# Shaping a nanobody against a HigA antitoxin

The starting design is a 121-residue nanobody that settles into no reliable position on its target, a HigA family addiction module antitoxin from the Rhizobium/Agrobacterium group. Nothing here is measured: every structure and outcome is a prediction.

Target: MRHVSPLDGPTAEPSGPGSALADLLKKINVSQEDFADAIQTSRFTVNQIVNGKRKVTTAMALKIAKSTNTSAAFWLNLQRDVDAYEAHLRIAEELEAVRVVRKATPPELLVVHLD

Starting nanobody: QVQLVESGGGLVQAGGSLRLSCAASGRIPNIDLMGWFRQAPGKEREFVAVVLVSTGETDYAHSVKGRFTISRDNAKNTVYLQMNSLKPEDTAVYYCAVDEELGGGDYYDYWGQGTQVTVSS

The two are predicted to dock like this:
Amino acid sequence: MRHVSPLDGPTAEPSGPGSALADLLKKINVSQEDFADAIQTSRFTVNQIVNGKRKVTTAMALKIAKSTNTSAAFWLNLQRDVDAYEAHLRIAEELEAVRVVRKATPPELLVVHLD
Amino acid sequence: QVQLVESGGGLVQAGGSLRLSCAASGRIPNIDLMGWFRQAPGKEREFVAVVLVSTGETDYAHSVKGRFTISRDNAKNTVYLQMNSLKPEDTAVYYCAVDEELGGGDYYDYWGQGTQVTVSS
């Protein structure tokens, strides 16, 4: 069982929604240009998302999900992992000053199923 | 404080042409994309044309390919939209937009107030 703690930060850079979109478009044989047309944006915006240079916003996640018959939550969760990683790096020093007000729950009292 | 100002809109008959201009009132550093969007009454704003500043490459909505041409003045933060073979379906308010390379949040950091284009049948 993987231990999950509120104090654990990310230790590795997540792959993010961009690589997931690139893999999906390759699997279904849809070019970035055709996908951009389908979701009514430029091929430059799609390319920037695929390469991790542009965030997937909530509106964009809805468009990607509808066009690909996937859930918007899937795309938003991937973007959230990137955002959390970047935020943790940015505020690492600030986090050192944050005071712990809840003691860790011993493992035998915290039952977590990670499916 | 940067403002984008569109000009060149107006009334034109179907089959006619118009040229829109967009000028910035100040300096925009690290421009990534410059483009045009439009919004017809009761419809959502839609992408029309864009230029990638670093390479000069362009992209167009399918509905305007072959009729509209986006261009940029290399020396200035000015972008143009040449609209030929206009149709009544092109009637909309046209907005200029600019995106900075490292901008966050929503896409396109700067927007103009828009210029009306009306194409009569």

Numbering runs sequentially along each chain, without an antibody scheme, and residues are the binder's unless marked as the target's. Each step modifies the baseline, the best design so far.

## Step 1: L52I

Leu52, in CDR2, has no dependable contacts. With L52I, the complex is predicted to be more loosely bound. Isoleucine branches nearer the backbone, but without a settled pose the loss cannot be traced to a contact.

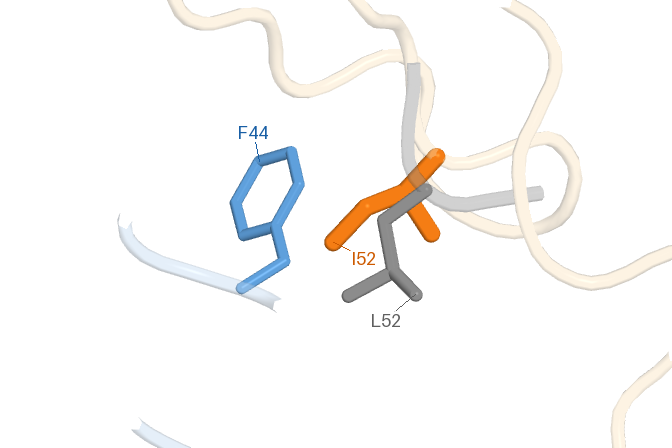
L52I beside target Phe44, with the old side chain gray, the new one orange and the target blue. These views use one predicted model apiece and draw its polar contacts as dashes; some don't hold up in repeat predictions, and the text doesn't count them.

## Step 2: Y107N

Y107N exchanges a CDR3 aromatic, also without defined partners, for a small amide. Predicted affinity roughly matches the baseline, which stays. The binder remains unplaced, so this says little about the ring's value in a formed interface.

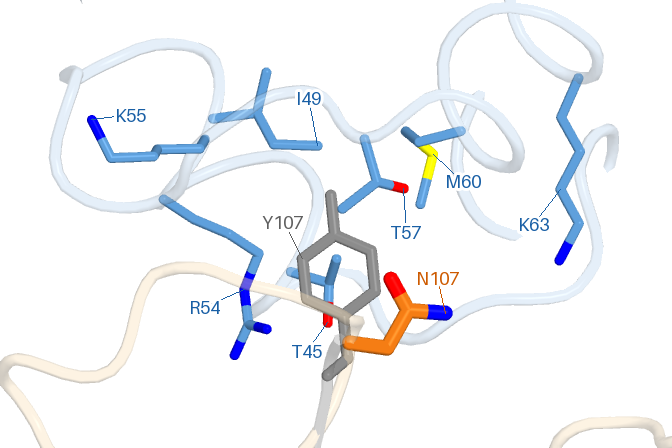
Y107N with target residues including Thr45, Arg54 and Lys55.

## Step 3: L33K, L52F, T58L, D59W

These replacements add a charge to CDR1 and hydrophobic bulk to CDR2, at sites with no established contacts. The variant underperforms the baseline in the prediction. No trustworthy pose emerges, and no single replacement can be blamed.

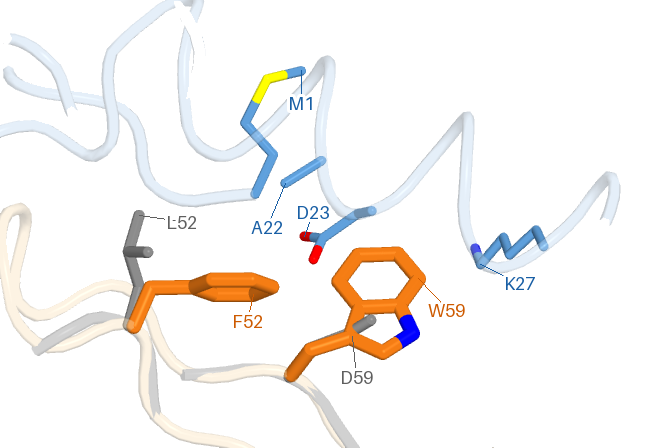
D59W and L52F near target Met1, Ala22, Asp23 and Lys27, with the old binder laid onto the new pose.

## Step 4: D59R

Asp59, in CDR2, has no assignable partner. Given D59R, which reverses its charge, the variant is expected to fall short of the baseline. Its placement is too uncertain to show why.

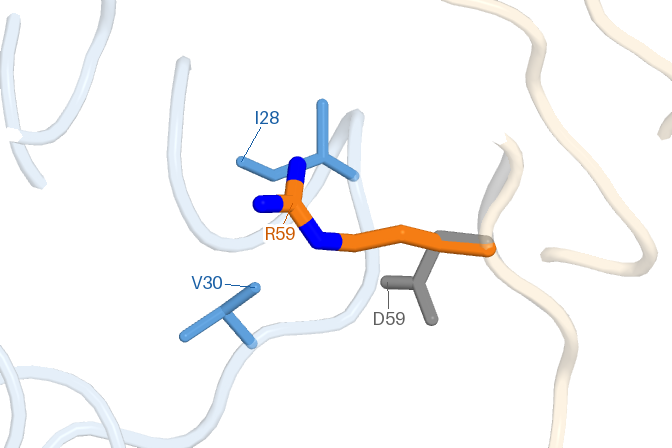
D59R near target Ile28 and Val30, with the old binder laid onto the new pose.

## Step 5: D59E

D59E keeps the charge of that aspartate and lengthens it by a methylene. The modelled complex seems more loosely bound. The pose stays unresolved, but negative charge alone appears insufficient here.

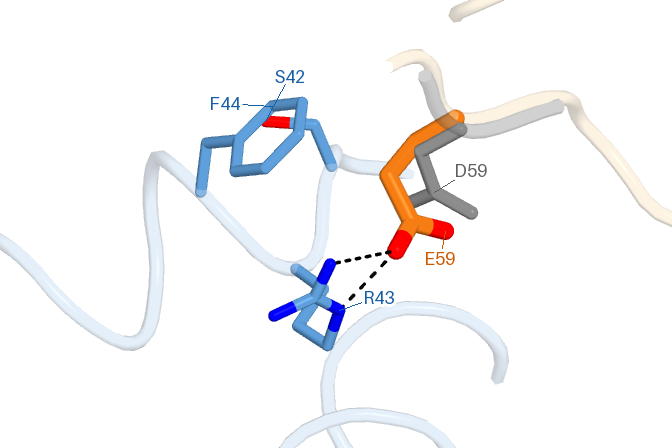
D59E beside target Ser42, Arg43 and Phe44.

## Step 6: D32E, L33G, D59Y, D99P

These replacements span all three CDRs, at residues with no firm contacts. Computed affinity decreases, and docking remains uncertain. Glycine loosens a backbone and proline constrains it, but the individual effects cannot be separated.

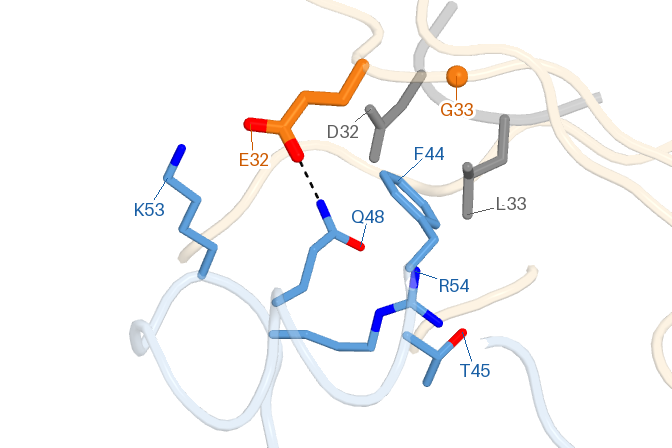
D32E and L33G with target residues including Phe44, Gln48 and Arg54.

## Step 7: L52V

L52V shortens Leu52, still without a known partner. The binder is predicted to underperform the baseline, and again finds no stable placement. Like isoleucine, this β-branched residue does not help on its own.

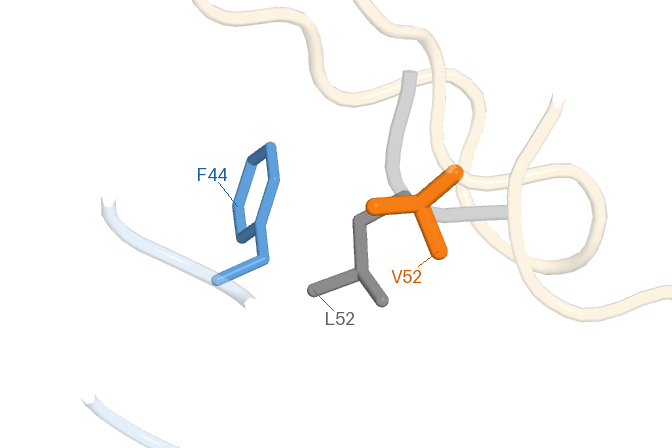
L52V beside target Phe44.

## Step 8: D32W, L33M, L52I, G105A

None of the outgoing residues has a defined contact. Given these replacements, the variant is expected to surpass the baseline in binding, and it takes over that role.

A definite pose appears. Trp32, Met33 and Ile52 gather around target Phe44, Trp32 also meets target Gln48, and Ala105 grazes target Lys55 and Thr57. Enclosing an exposed aromatic ring in nonpolar side chains plausibly anchors the binder. The credit belongs to the combination, since L52I alone was unfavorable.

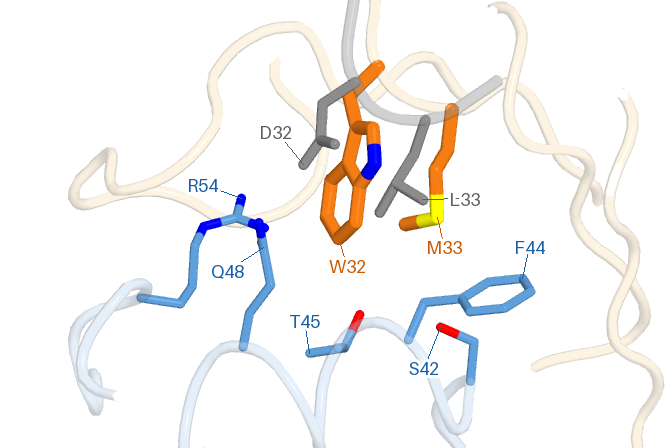
D32W and L33M with target residues including Phe44 and Gln48.

## Step 9: W32D, I52L, E57I, A105G

Trp32, Ile52 and Glu57 all lie against target Phe44, while Ala105 lightly touches the target. With E57I and the three reversions, the predicted complex seems far more loosely bound. The pose dissolves although Met33 remains, consistent with a need for the group surrounding that ring.

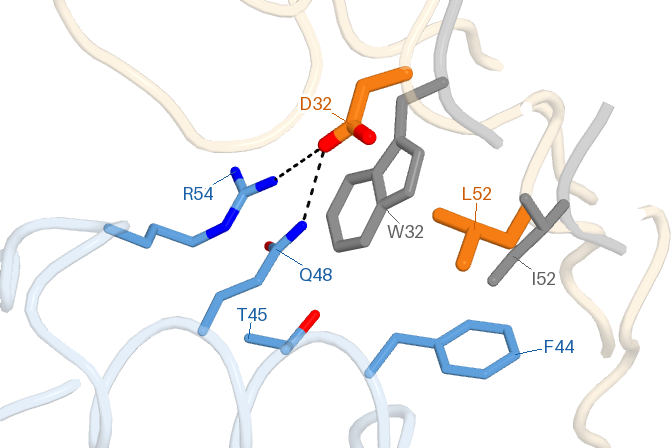
W32D and I52L with target Phe44, Thr45, Gln48 and Arg54.

## Step 10: D59Y, D99Q, G104Q

Asp59 rests against target Ser42, Arg43 and Phe44. It forms a salt bridge with that arginine and hydrogen-bonds to its backbone, despite the like charge of nearby target Glu33. Asp99 pairs with target Arg54, and Gly104 has no lasting contact.

Predicted affinity drops sharply. The binder loses its defined position, probably because the acids facing both arginines are removed together, though Gln104 may contribute.

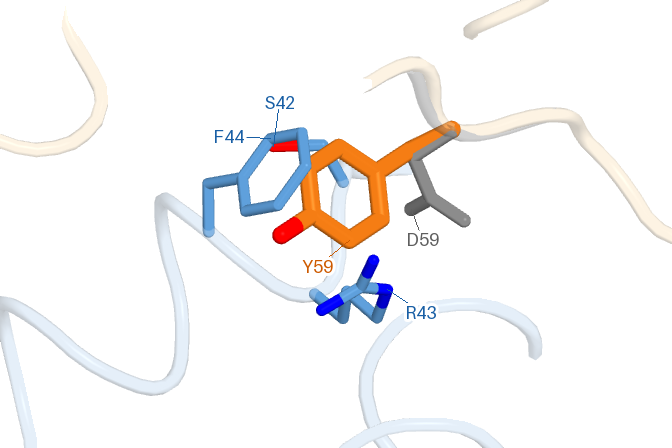
D59Y beside target Ser42, Arg43 and Phe44, with the variant laid onto the earlier design's pose.

## Step 11: D109Q

Asp109, in CDR3, makes no persistent contact with the target. With D109Q, the binder is predicted to outperform the baseline and becomes the new one. Gln109 is equally detached, and a backbone hydrogen bond between Asp106 and target Arg54 disappears, so the contacts do not explain the gain.

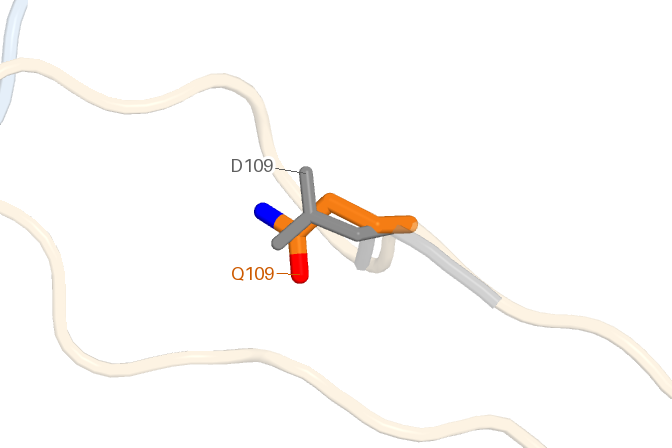
D109Q, with no target residue close enough to draw.

## Step 12: D59Y, L102M, A105T, Y107L

Asp59 holds target Arg43, Leu102 brushes target Arg54, and Ala105 now has no steady partner. Tyr107 lies against target Thr45, Ile49, Arg54, Thr57 and Met60, and hydrogen-bonds to the backbone of target Lys55.

The variant is expected to fall far short of the baseline in binding. No reliable pose survives. Giving up both the salt bridge and the broad aromatic contact is a likely cause, although neither is isolated.

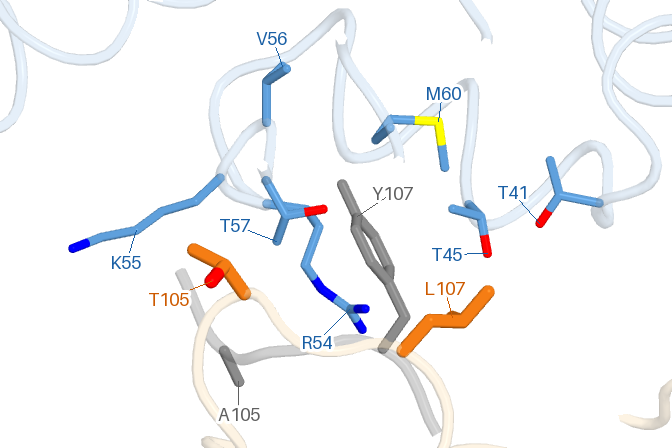
Y107L and A105T near target Arg54, Lys55 and Thr57, with the variant laid onto the earlier design's pose.

## Step 13: Y107F

Y107F removes only the hydroxyl of Tyr107, which hydrogen-bonds to target Lys55. The computed complex seems more loosely bound. Phe107 keeps the same packing partners but loses that bond, suggesting that the hydroxyl matters in this arrangement of the loop.

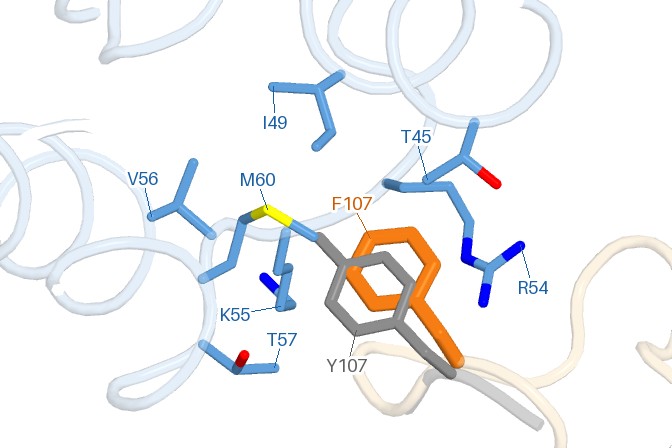
Y107F with target residues including Ile49, Lys55 and Met60.

## Step 14: D106N

Asp106 only skims target Arg54 and Thr57. With D106N, predicted affinity is about level with the baseline, which is retained. Asn106 still grazes the arginine, and the charge at this marginal contact appears dispensable.

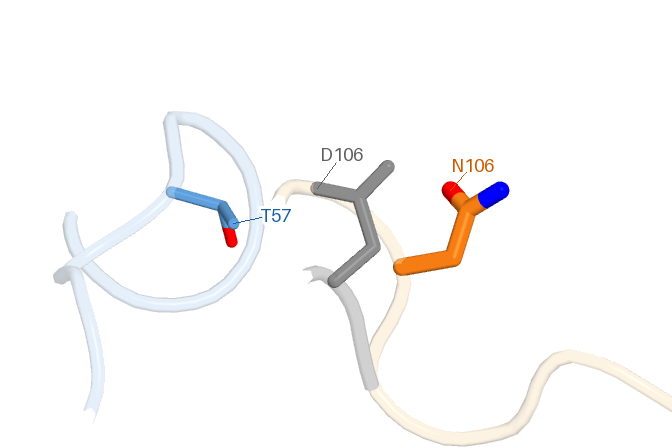
D106N beside target Thr57.

## Step 15: W32R, D59E, A105V, Y108I

Trp32 covers target Phe44 and Gln48, and Asp59 pairs with target Arg43. Ala105 lacks a steady contact, while Tyr108 brushes target Ser42. The variant is predicted to underperform the baseline by a wide margin.

The pose shifts. Arg32 makes only glancing contacts, Ile108 makes no lasting ones, and Glu59 hydrogen-bonds to the target backbone but lacks the salt bridge. Thr58 and His62 lose backbone hydrogen bonds. Val105 gains packing and a backbone bond at target Lys55, which also pairs with Asp106, but these gains apparently cannot offset the weakened anchors.

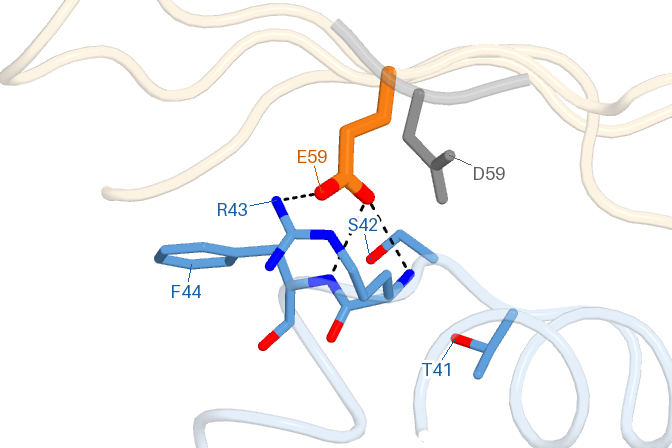
D59E with target Thr41, Ser42, Arg43 and Phe44.

## Step 16: D99E, D106N, Y107F

Asp99 forms a salt bridge with target Arg54, Asp106 skims that residue, and Tyr107 makes its broad, hydrogen-bonded contact. Given these replacements, the variant is expected to surpass the baseline in binding, and all are kept.

Glu99 preserves the salt bridge, Asn106 leans on target Lys55, and Phe107 now packs only against target Arg54. Ala105 gains target Lys53 and Arg54, and framework Glu46 reaches target Gln40. Separately, D106N was neutral and Y107F unfavorable, so the longer acid may let CDR3 settle differently. D99E is never tested alone, however.

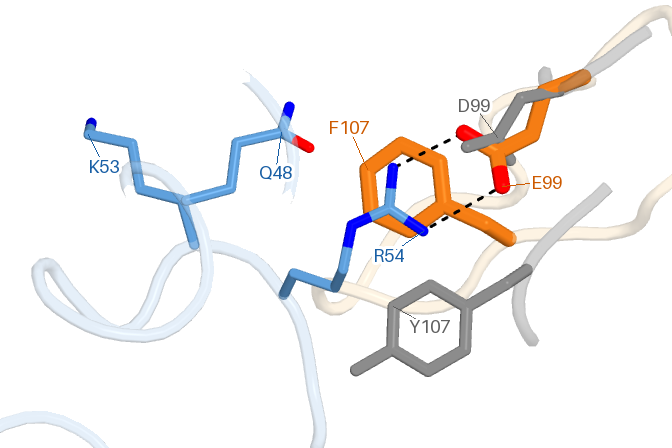
Y107F and D99E near target Gln48, Lys53 and Arg54, with the old binder laid onto the new pose.

## What the target asks of a binder

The best design combines steps 8, 11 and 16. Its predicted binding is far better than the start's, with moderate confidence in the interface.

Final nanobody: QVQLVESGGGLVQAGGSLRLSCAASGRIPNIWMMGWFRQAPGKEREFVAVVIVSTGETDYAHSVKGRFTISRDNAKNTVYLQMNSLKPEDTAVYYCAVEEELGGANFYQYWGQGTQVTVSS

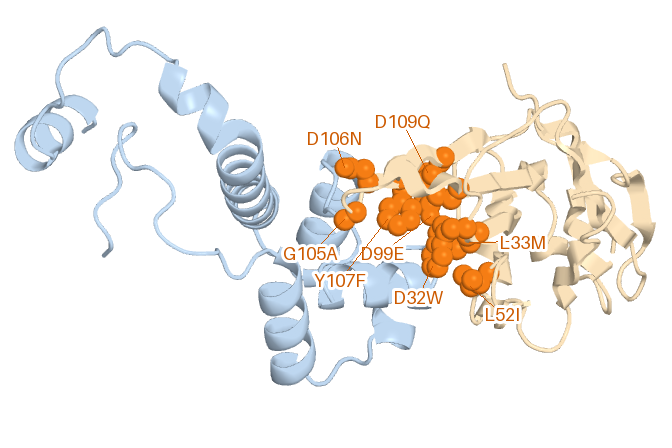
The final complex, with the target pale blue, the binder pale orange and side chains that differ from the start as orange spheres.

The predictions favor a largely nonpolar surround for target Phe44, finally supplied by Val50, Ile52 and Glu57, with Trp32 against nearby target Gln48. They also favor an acid for each of two target arginines: Asp59 for Arg43, and Glu99 for Arg54. Ala105, Asn106 and Phe107 fit along the target's Lys53–Lys55 loop, with Ala105 bonding backbone to backbone. The framework contributes too: Phe47 lies along target Gln40–Ser42, His62 hydrogen-bonds to target Asp34, and Lys65 pairs with target Glu33.

The changes to avoid are replacing Asp59, even with glutamate, and, on evidence from combined replacements, putting a charge in place of Trp32 or removing the acid at 99. Positions 52 and 107 depend on context, so a replacement that scores poorly there alone may still belong in a favorable combination.